# Tuning a minibinder against a bacterial NUDIX hydrolase

The target is a bacterial NUDIX hydrolase.

Target sequence: MKLFKQDAKKKWLKSLPSRVSSAAMILENEVGQILIVKANYKPHWTLPGGVVDPGETPKEAAIRETFEEVGVRLDPRKVAFVAVINRKSDIADTYQFLFKAVLRKGALREIVLQATEIDEYALVTRAQVATKDRYYGKVIEHWAAGRTGYLEQTFGRGDA

Starting binder: MEVDHILITPDGIFAVDADGNVVKVLKDLDEAIDLMESSDNPIKVRRPSDNSEEAKRLREELRS

Structure prediction before any mutation:
């Protein structure tokens, strides 16, 4: 096997198939409610989160996106892994990493929504999500069902 | 009266029904948090801009 120069190895690695990663944050308070947000460009409620940037871990992305979207600062040492979801859709195959942290009462006082993207927030319980009274994103449904670890999710036709 | 959403504005914190009527003026964020945590249905929280029609209507109601 030939040894690659640094530039040739880098080019070869970038030519390989890859998947976009995203990360999301479950912020759960002491009474079992989580913070959900409604973005103006989505039909459904979702968790704070977004795409993992270059040079960032999924945990770092979840923490960063939480601050950007709802203004809540989290201690990385108090953020725990919940799940990774292998998401297959017509548009792309992606990995979504899911983390959790405590939603302190003081954090609720500090919420500042990213005004250009996020219209509203709410607190919901697992039981409320189960009523399907609103269009909840699939990641919220996974949380409500208590799913953890490695998960697979295939979006059918008409699903997003 | 059932609270649908909470509006957090520079002029105050308002619990609002589904028709947009103010049903209670909340004292502070702690009261809003208590309401959110205790409600049987999810309460939506917004911060309307000062220029929105929602904010203008609230200011007019408070003057009367």
């Amino acid at each position: 096997m030939k040894l690659f120069k640094q530039d040739a190895k880098k080019k070869w690695l970038k030519s390989l198939p890859s998947r976009v990663s995203s990360a999301a944050m479950i912020l759960e308070n002491e009474v079992g409610q989580i913070l959900i947000v409604k973005a103006n460009y989505k039909p459904h409620w979702t968790l704070p989160g977004g795409v993992v940037d270059p040079g960032e871990t999924p945990k770092e992305a979840a923490i960063r996106e939480t601050f950007e979207e709802v203004g809540v600062r989290l201690d990385p040492r108090k953020v725990a892994f919940v799940a990774v979801i292998n998401r297959k859709s017509d548009i792309a195959d992606t990995y979504q990493f899911l983390f959790k942290a405590v939603l302190r009462k003081g954090a609720l006082r500090e919420i500042v929504l990213q005004a250009t993207e996020i219209d509203e927030y709410a607190l919901v319980t697992r039981a409320q999500v189960a009523t399907k009274d609103r269009y909840y994103g699939k990641v919220i449904e996974h949380w409500a069902a208590g799913r953890t670890g490695y998960l697979e999710q295939t979006f059918g036709r008409g699903d997003a | 009266m059932e609270v649908d959403h909470i509006l957090i504005t520079p002029d105050g914190i308002f619990a609002v029904d589904a028709d947009g009527n103010v049903v209670k003026v909340l004292k502070d964020l702690d009261e809003a948090i208590d309401l959110m945590e205790s409600s049987d249905n999810p309460i939506k929280v917004r911060r309307p801009s000062d220029n929105s029609e929602e904010a203008k209507r609230l200011r007019e109601e408070l003057r009367s």

Every structure and every change in binding described here is a computational prediction, with no measurement to confirm it.

## 1. What do L29Q and I43A do together?

Binder L29, in the first helix, rests against target R109. Binder I43, in a loop, only grazes target Y121, A122 and L123.

Result: The candidate scores far below the starting design, which remains the parent sequence. It has no reliable predicted placement on the target. Both substitutions remove hydrophobic surface, and either could be responsible.

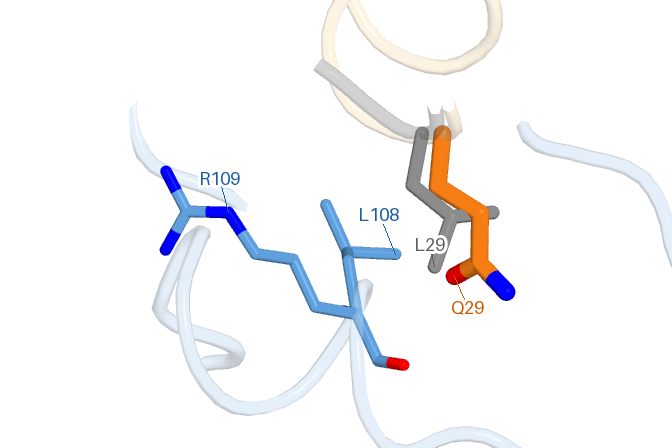
L29Q near target L108 and R109, with the old side chain in gray, the new one in orange and target residues in blue. These views use one predicted model apiece and draw its polar contacts as dashes; only those that persist from model to model count as bonds in the text.

## 2. How does P42D fare?

Binder P42 is a loop residue lying against target V124 and Q128.

Result: P42D scores far below the parent sequence, and its position on the target becomes uncertain. A carboxylate is probably a poor neighbor for the nonpolar valine.

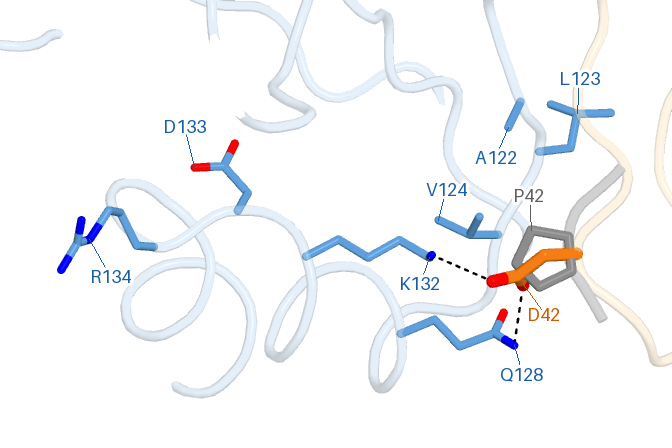
P42D with target residues including V124, Q128 and R134.

## 3. What happens with E37D?

Binder E37, in the first helix, hydrogen bonds through its backbone to target Q33. Aspartate keeps the charge and is one carbon shorter.

Result: Even this small change scores far below the parent sequence, with no dependable docking. A backbone bond does not explain why side-chain length should matter, though aspartate's weaker preference for helices may contribute.

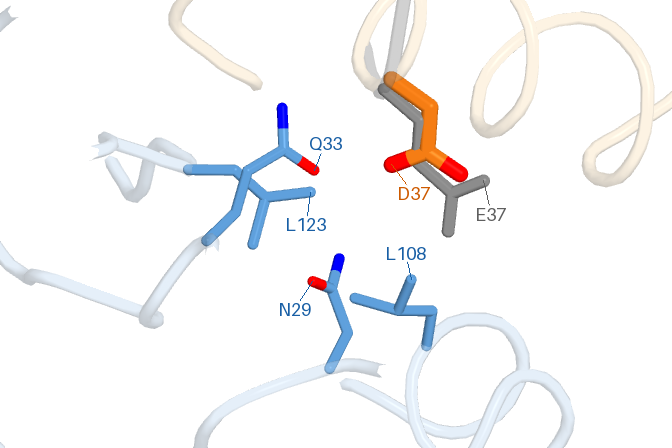
E37D laid onto the earlier design's pose, near target N29, Q33, L108 and L123.

## 4. What about E37S with I43L?

Serine replaces the binder glutamate whose backbone bonds to target Q33. Leucine replaces binder I43, at the fringe of target Y121 to L123.

Result: The pair scores far below the parent sequence, and no clear binding mode emerges. Serine also favors helices less than glutamate does, but its effect cannot be separated from that of I43L.

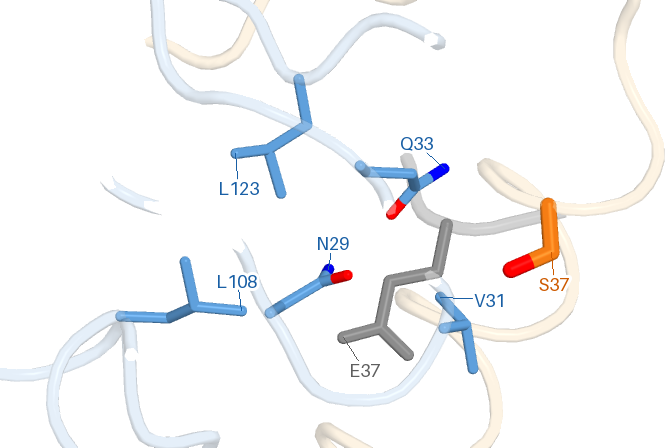
E37S beside target N29, V31, Q33, L108 and L123.

## 5. How do P42E and K44N combine?

Binder P42 touches target V124 and Q128. Binder K44, in the fourth strand, lies against target W45 and E120, close to the like charge of target R134.

Result: This candidate scores far below the parent sequence and cannot be placed with confidence. An acid at position 42 is again a suspect, although the shorter asparagine may also give up useful contact.

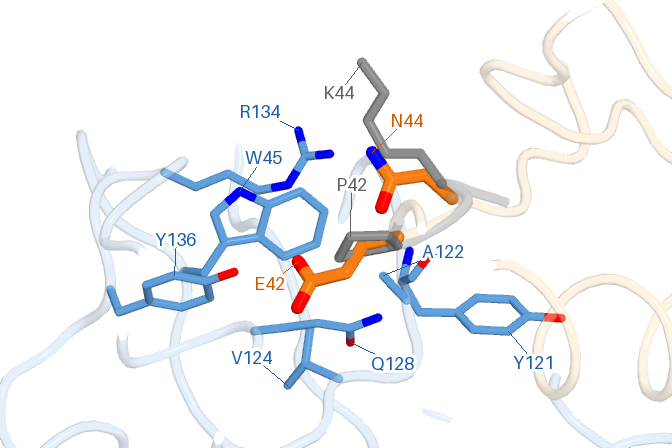
P42E and K44N laid onto the earlier design's pose, near target W45, V124, Q128 and R134.

## 6. What comes of E37A with R46I?

Binder E37 makes the backbone bond to target Q33. Binder R46, in the fourth strand, touches target E120 and forms a salt bridge with it.

Result: Together they score far below the parent sequence, leaving the complex poorly defined. Isoleucine cannot make the salt bridge, which is one plausible cause. Alanine suits helices, so any harm from E37A would need an explanation beyond helix preference.

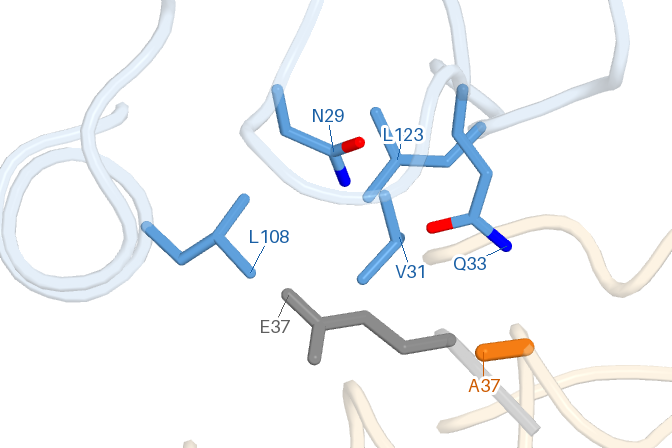
E37A near target N29, V31, Q33, L108 and L123.

## 7. How do P42I and R63G fare?

Isoleucine replaces the binder proline next to target V124 and Q128. Binder R63, in the second helix, has no consistent contact with the target.

Result: The candidate scores above the parent sequence and takes its place, carrying both substitutions forward. Binder I42 keeps the proline's two contacts and also reaches target R134, while binder G63 stays out of the interface. Added nonpolar contact is a plausible reason, but neither substitution is tested alone.

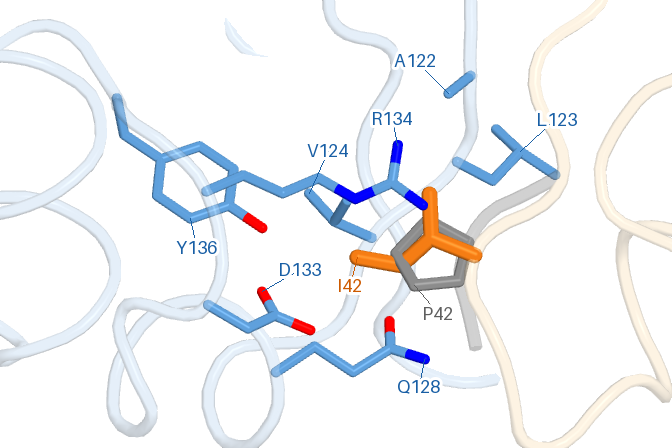
P42I among target residues including V124, Q128 and R134.

## 8. What does K44P do?

Binder K44 touches target W45 and E120, with its positive charge near target R134.

Result: K44P scores below the new parent sequence. Proline removes the charge and still meets target W45, but loses target E120. A backbone hydrogen bond from binder M36 to target Q33, present in the parent, also disappears. Lysine's reach seems to outweigh any repulsion, and proline may distort the strand.

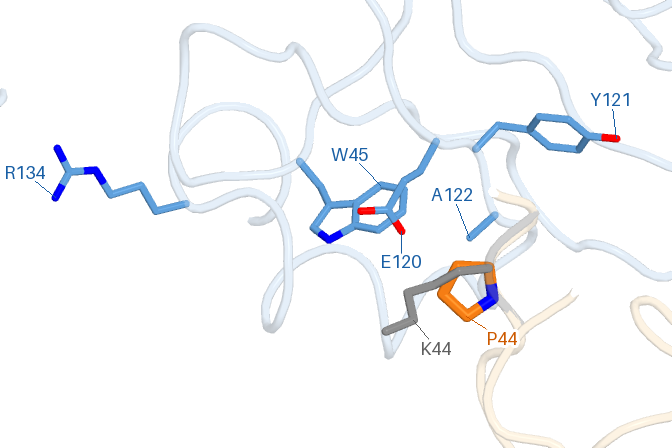
K44P beside target W45, E120 and R134.

## 9. What happens with R46L?

Leucine replaces binder R46, which both lies against target E120 and pairs with its charge.

Result: The score falls far below that of the parent sequence. Leucine still touches target E120, but the salt bridge is gone. Binder L29 gains target V112 and L113, while binder M36 loses target Y121 and binder K44 loses target E120. Position 46 appears to need charge pairing as well as contact.

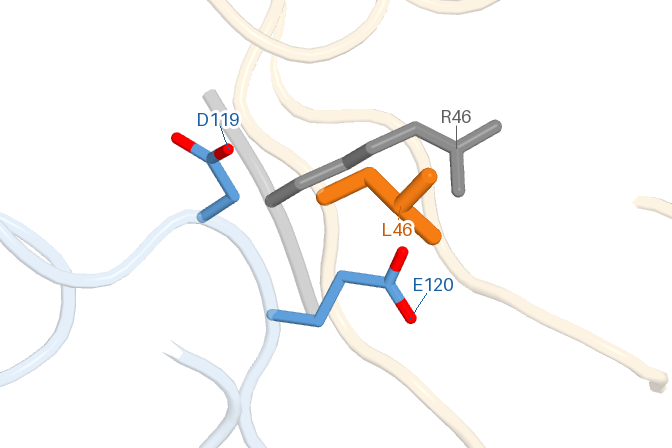
R46L next to target D119 and E120.

## 10. How does V45I compare?

Binder V45, in the fourth strand, makes a backbone-to-backbone hydrogen bond with target Y121 and nestles against that residue. Isoleucine adds one carbon.

Result: V45I scores below the parent sequence. The backbone bond survives, but the side chain now meets target V112 instead of Y121. Binder L29 gains target V112 and L113, and binder R47 bonds to the V112 backbone. However, binder I33 and D34 both lose target K105, and binder M36 loses its bond to target Q33. The extra bulk probably shifts the binder and loosens its helix contacts.

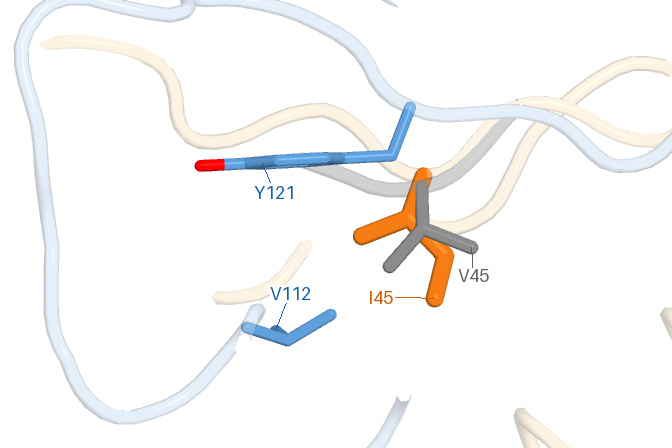
V45I with target V112 and Y121.

## 11. What is the effect of I42E?

Binder I42 sits against target V124, Q128 and R134. Glutamate puts a negative charge there.

Result: This substitution scores far below the parent sequence. Glutamate keeps target V124 and forms a salt bridge with target K132, and binder H5 gains a hydrogen bond to target E120. Yet position 42 loses target Q128 and R134, and binder D40 loses its backbone bond to Q128. As with the earlier acids, the site seems to prefer a nonpolar side chain, even with a salt bridge available.

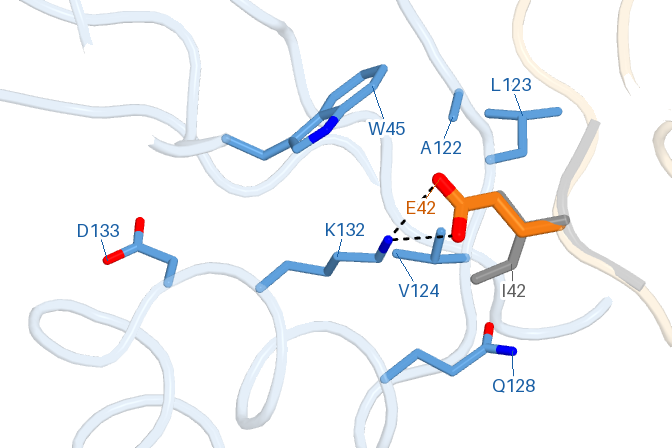
I42E near target V124, Q128 and K132.

## 12. What does I33K do?

Binder I33, in the first helix, fits against target K105, L108 and R109.

Result: With lysine here, the candidate scores far below the parent sequence and finds no convincing position. Isoleucine likely suits the leucine and the hydrocarbon stems of the two basic residues, whereas lysine brings a third positive charge among them.

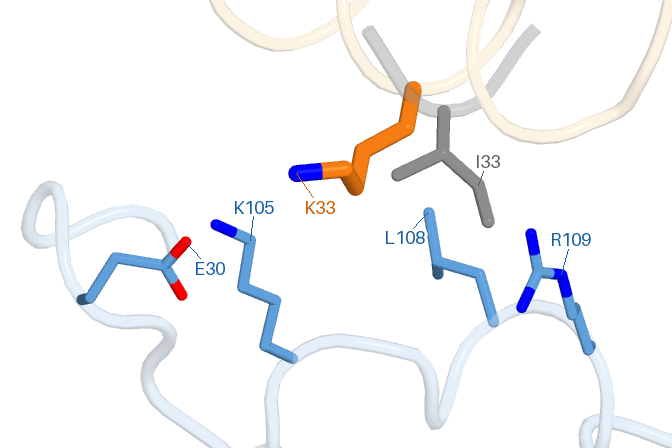
I33K with target E30, K105, L108 and R109.

## 13. How does R46E fare?

This substitution reverses the charge of binder R46, the salt-bridge partner of target E120.

Result: R46E scores far below the parent sequence. The glutamate still touches target E120, putting two negative charges close together. Hydrophobic and acidic replacements both fare badly, which supports a need for positive charge here.

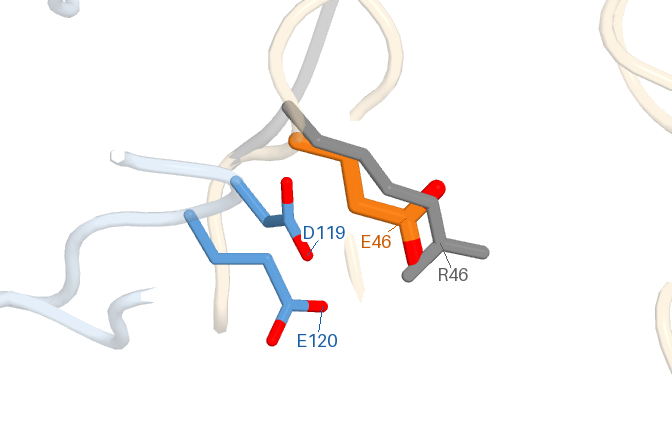
R46E beside target D119 and E120.

## 14. What comes of M36F with N41D?

Binder M36, in the first helix, contacts target Y121, A122 and L123 and bonds through its backbone to target Q33. Binder N41, in a loop, just brushes target Q128.

Result: The two score far below the parent sequence. Phenylalanine keeps the three packing contacts and adds target L108, but loses the bond to Q33. Binder D41 has no lasting contact, and the salt bridge from binder D34 to target K105 breaks. The rigid ring may displace the helix, though N41D could share the blame.

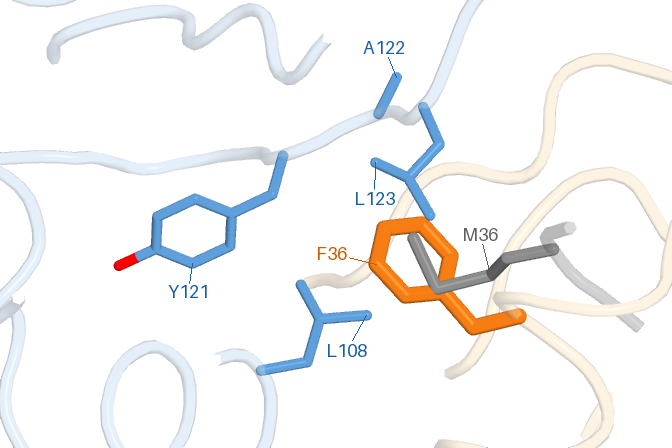
M36F against target L108, Y121, A122 and L123.

## 15. What about D34N with I43S?

Binder D34, in the first helix, forms a salt bridge with target K105. Binder I43 lightly touches target Y121 to L123.

Result: The candidate scores far below the parent sequence, and its docking is unresolved. Asparagine removes the charge that pairs with K105, while serine may weaken the binder's own packing. Their effects cannot be told apart.

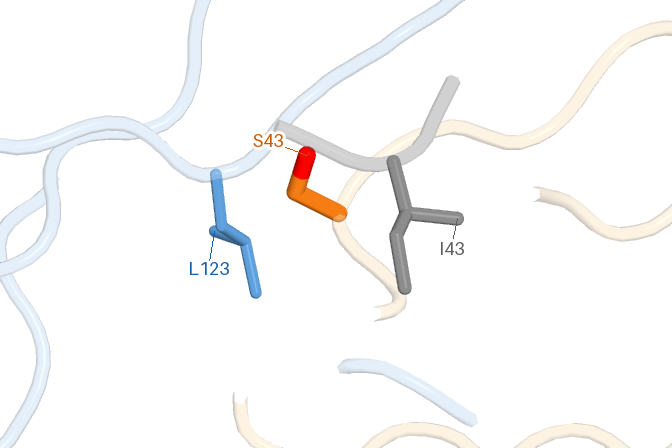
I43S near target L123.

## 16. What happens with M36A?

Alanine trims binder M36, which spans target Y121 to L123 and makes a backbone bond to target Q33.

Result: M36A scores far below the parent sequence. Alanine only skims target Q33 and L123, and binder R46 loses its salt bridge with target E120. Methionine probably fills space that helps seat the binder, with a flexibility that phenylalanine lacks.

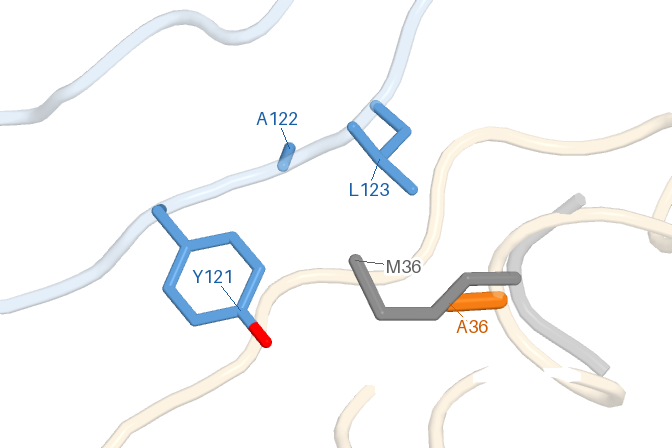
M36A with target Y121, A122 and L123.

## 17. How does R47Q compare?

Binder R47 is in the loop after the fourth strand. It bonds to the backbone of target I111 in the starting design, but has no stable contact in the current parent.

Result: R47Q scores above the parent sequence and is carried forward. Glutamine hydrogen bonds to the backbones of target I111 and L113, although binder M36 no longer lies against target Y121, nor binder R46 against target E120. An amide can both donate and accept hydrogen bonds, which likely suits this exposed backbone.

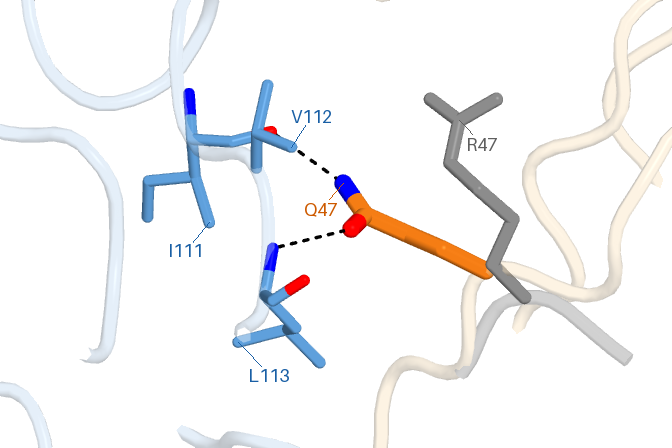
R47Q alongside target I111, V112 and L113.

## 18. What do E37F and I43L do together?

Binder E37 still makes its backbone bond to target Q33, and binder I43 now grazes only target Y121 and A122.

Result: This pair scores below the parent sequence. Phenylalanine loses the bond but touches target N29, E30, V31, L108 and L123. Binder L43 remains peripheral, adding a faint contact with target L123, and binder M36 regains target Y121. The broader contact brings no predicted benefit, and the cost cannot be assigned to either substitution.

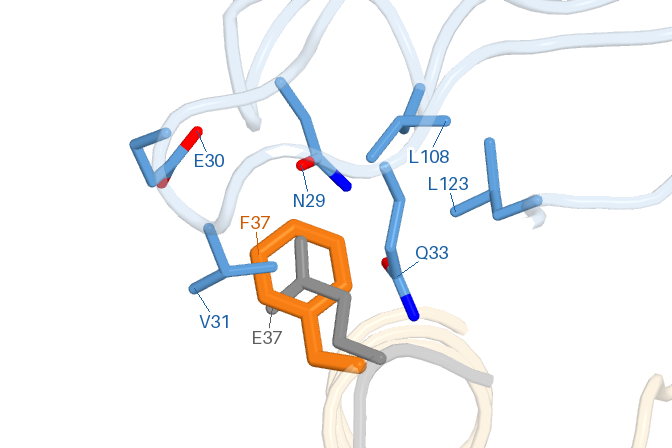
E37F among target N29, E30, V31, Q33, L108 and L123.

## 19. What is the effect of V45F?

An aromatic ring replaces binder V45, which touches target Y121 and pairs with its backbone.

Result: V45F scores far below the parent sequence. Both interactions with target Y121 persist, but binder I33 and D34 lose target K105, and binder E37 loses its bond to target Q33. As with isoleucine, a larger side chain seems to push the helix out of place.

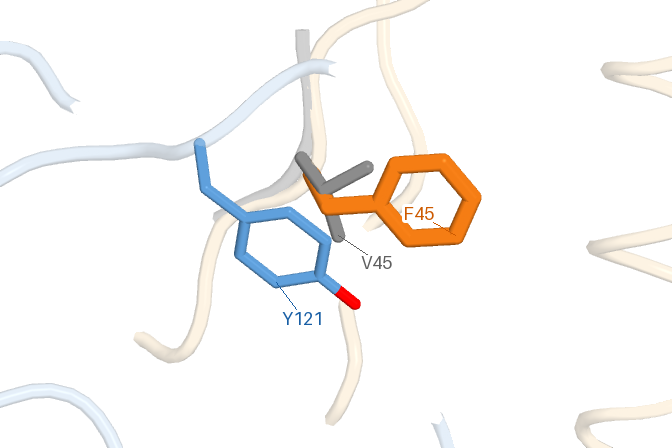
V45F next to target Y121.

## What this target wants from a binder

The best design is candidate 17, which carries P42I, R47Q and R63G. It scores far above the starting design, and its interface is predicted with confidence.

Final binder: MEVDHILITPDGIFAVDADGNVVKVLKDLDEAIDLMESSDNIIKVRQPSDNSEEAKRLREELGS

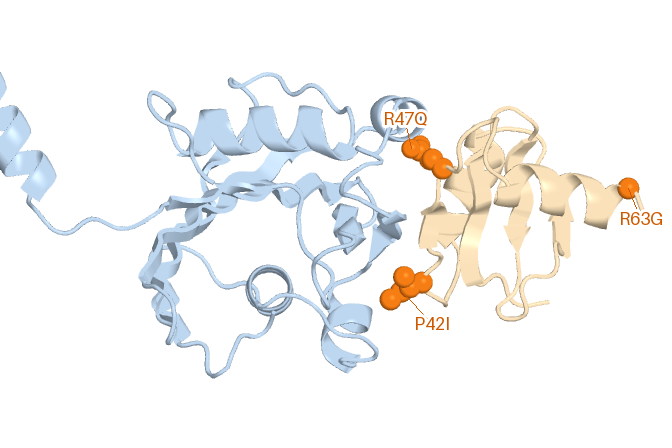
The final complex, with the target in pale blue, the binder in pale orange and side chains that differ from the start as orange spheres.

Along the binder's first helix, the predictions favor nonpolar L29 and I33 against target R109, with I33 also meeting target K105 and L108. Acidic binder D30 and D34 pair with target R109 and K105, respectively. Binder M36 and E37 look worth keeping, since no candidate that replaces either improves, although M36 is not among the final design's main contacts and the preference for E37 is unexplained.

In the binder's loop and strand, the predictions favor a hydrophobic residue at 42 against target V124, Q128 and R134, with the D40 backbone bonded to Q128. They also favor lysine's reach at 44 toward target W45 and E120, a compact valine at 45 paired with target Y121, arginine at 46 opposite target E120, and glutamine at 47 for the backbones of target I111 and L113.

The changes they disfavor are acids at binder position 42, positive charge at 33, proline at 44, extra bulk at 45 and loss of the positive charge at 46. New contacts tend not to pay when they come at the expense of the helix's modelled hold on target K105 and Q33.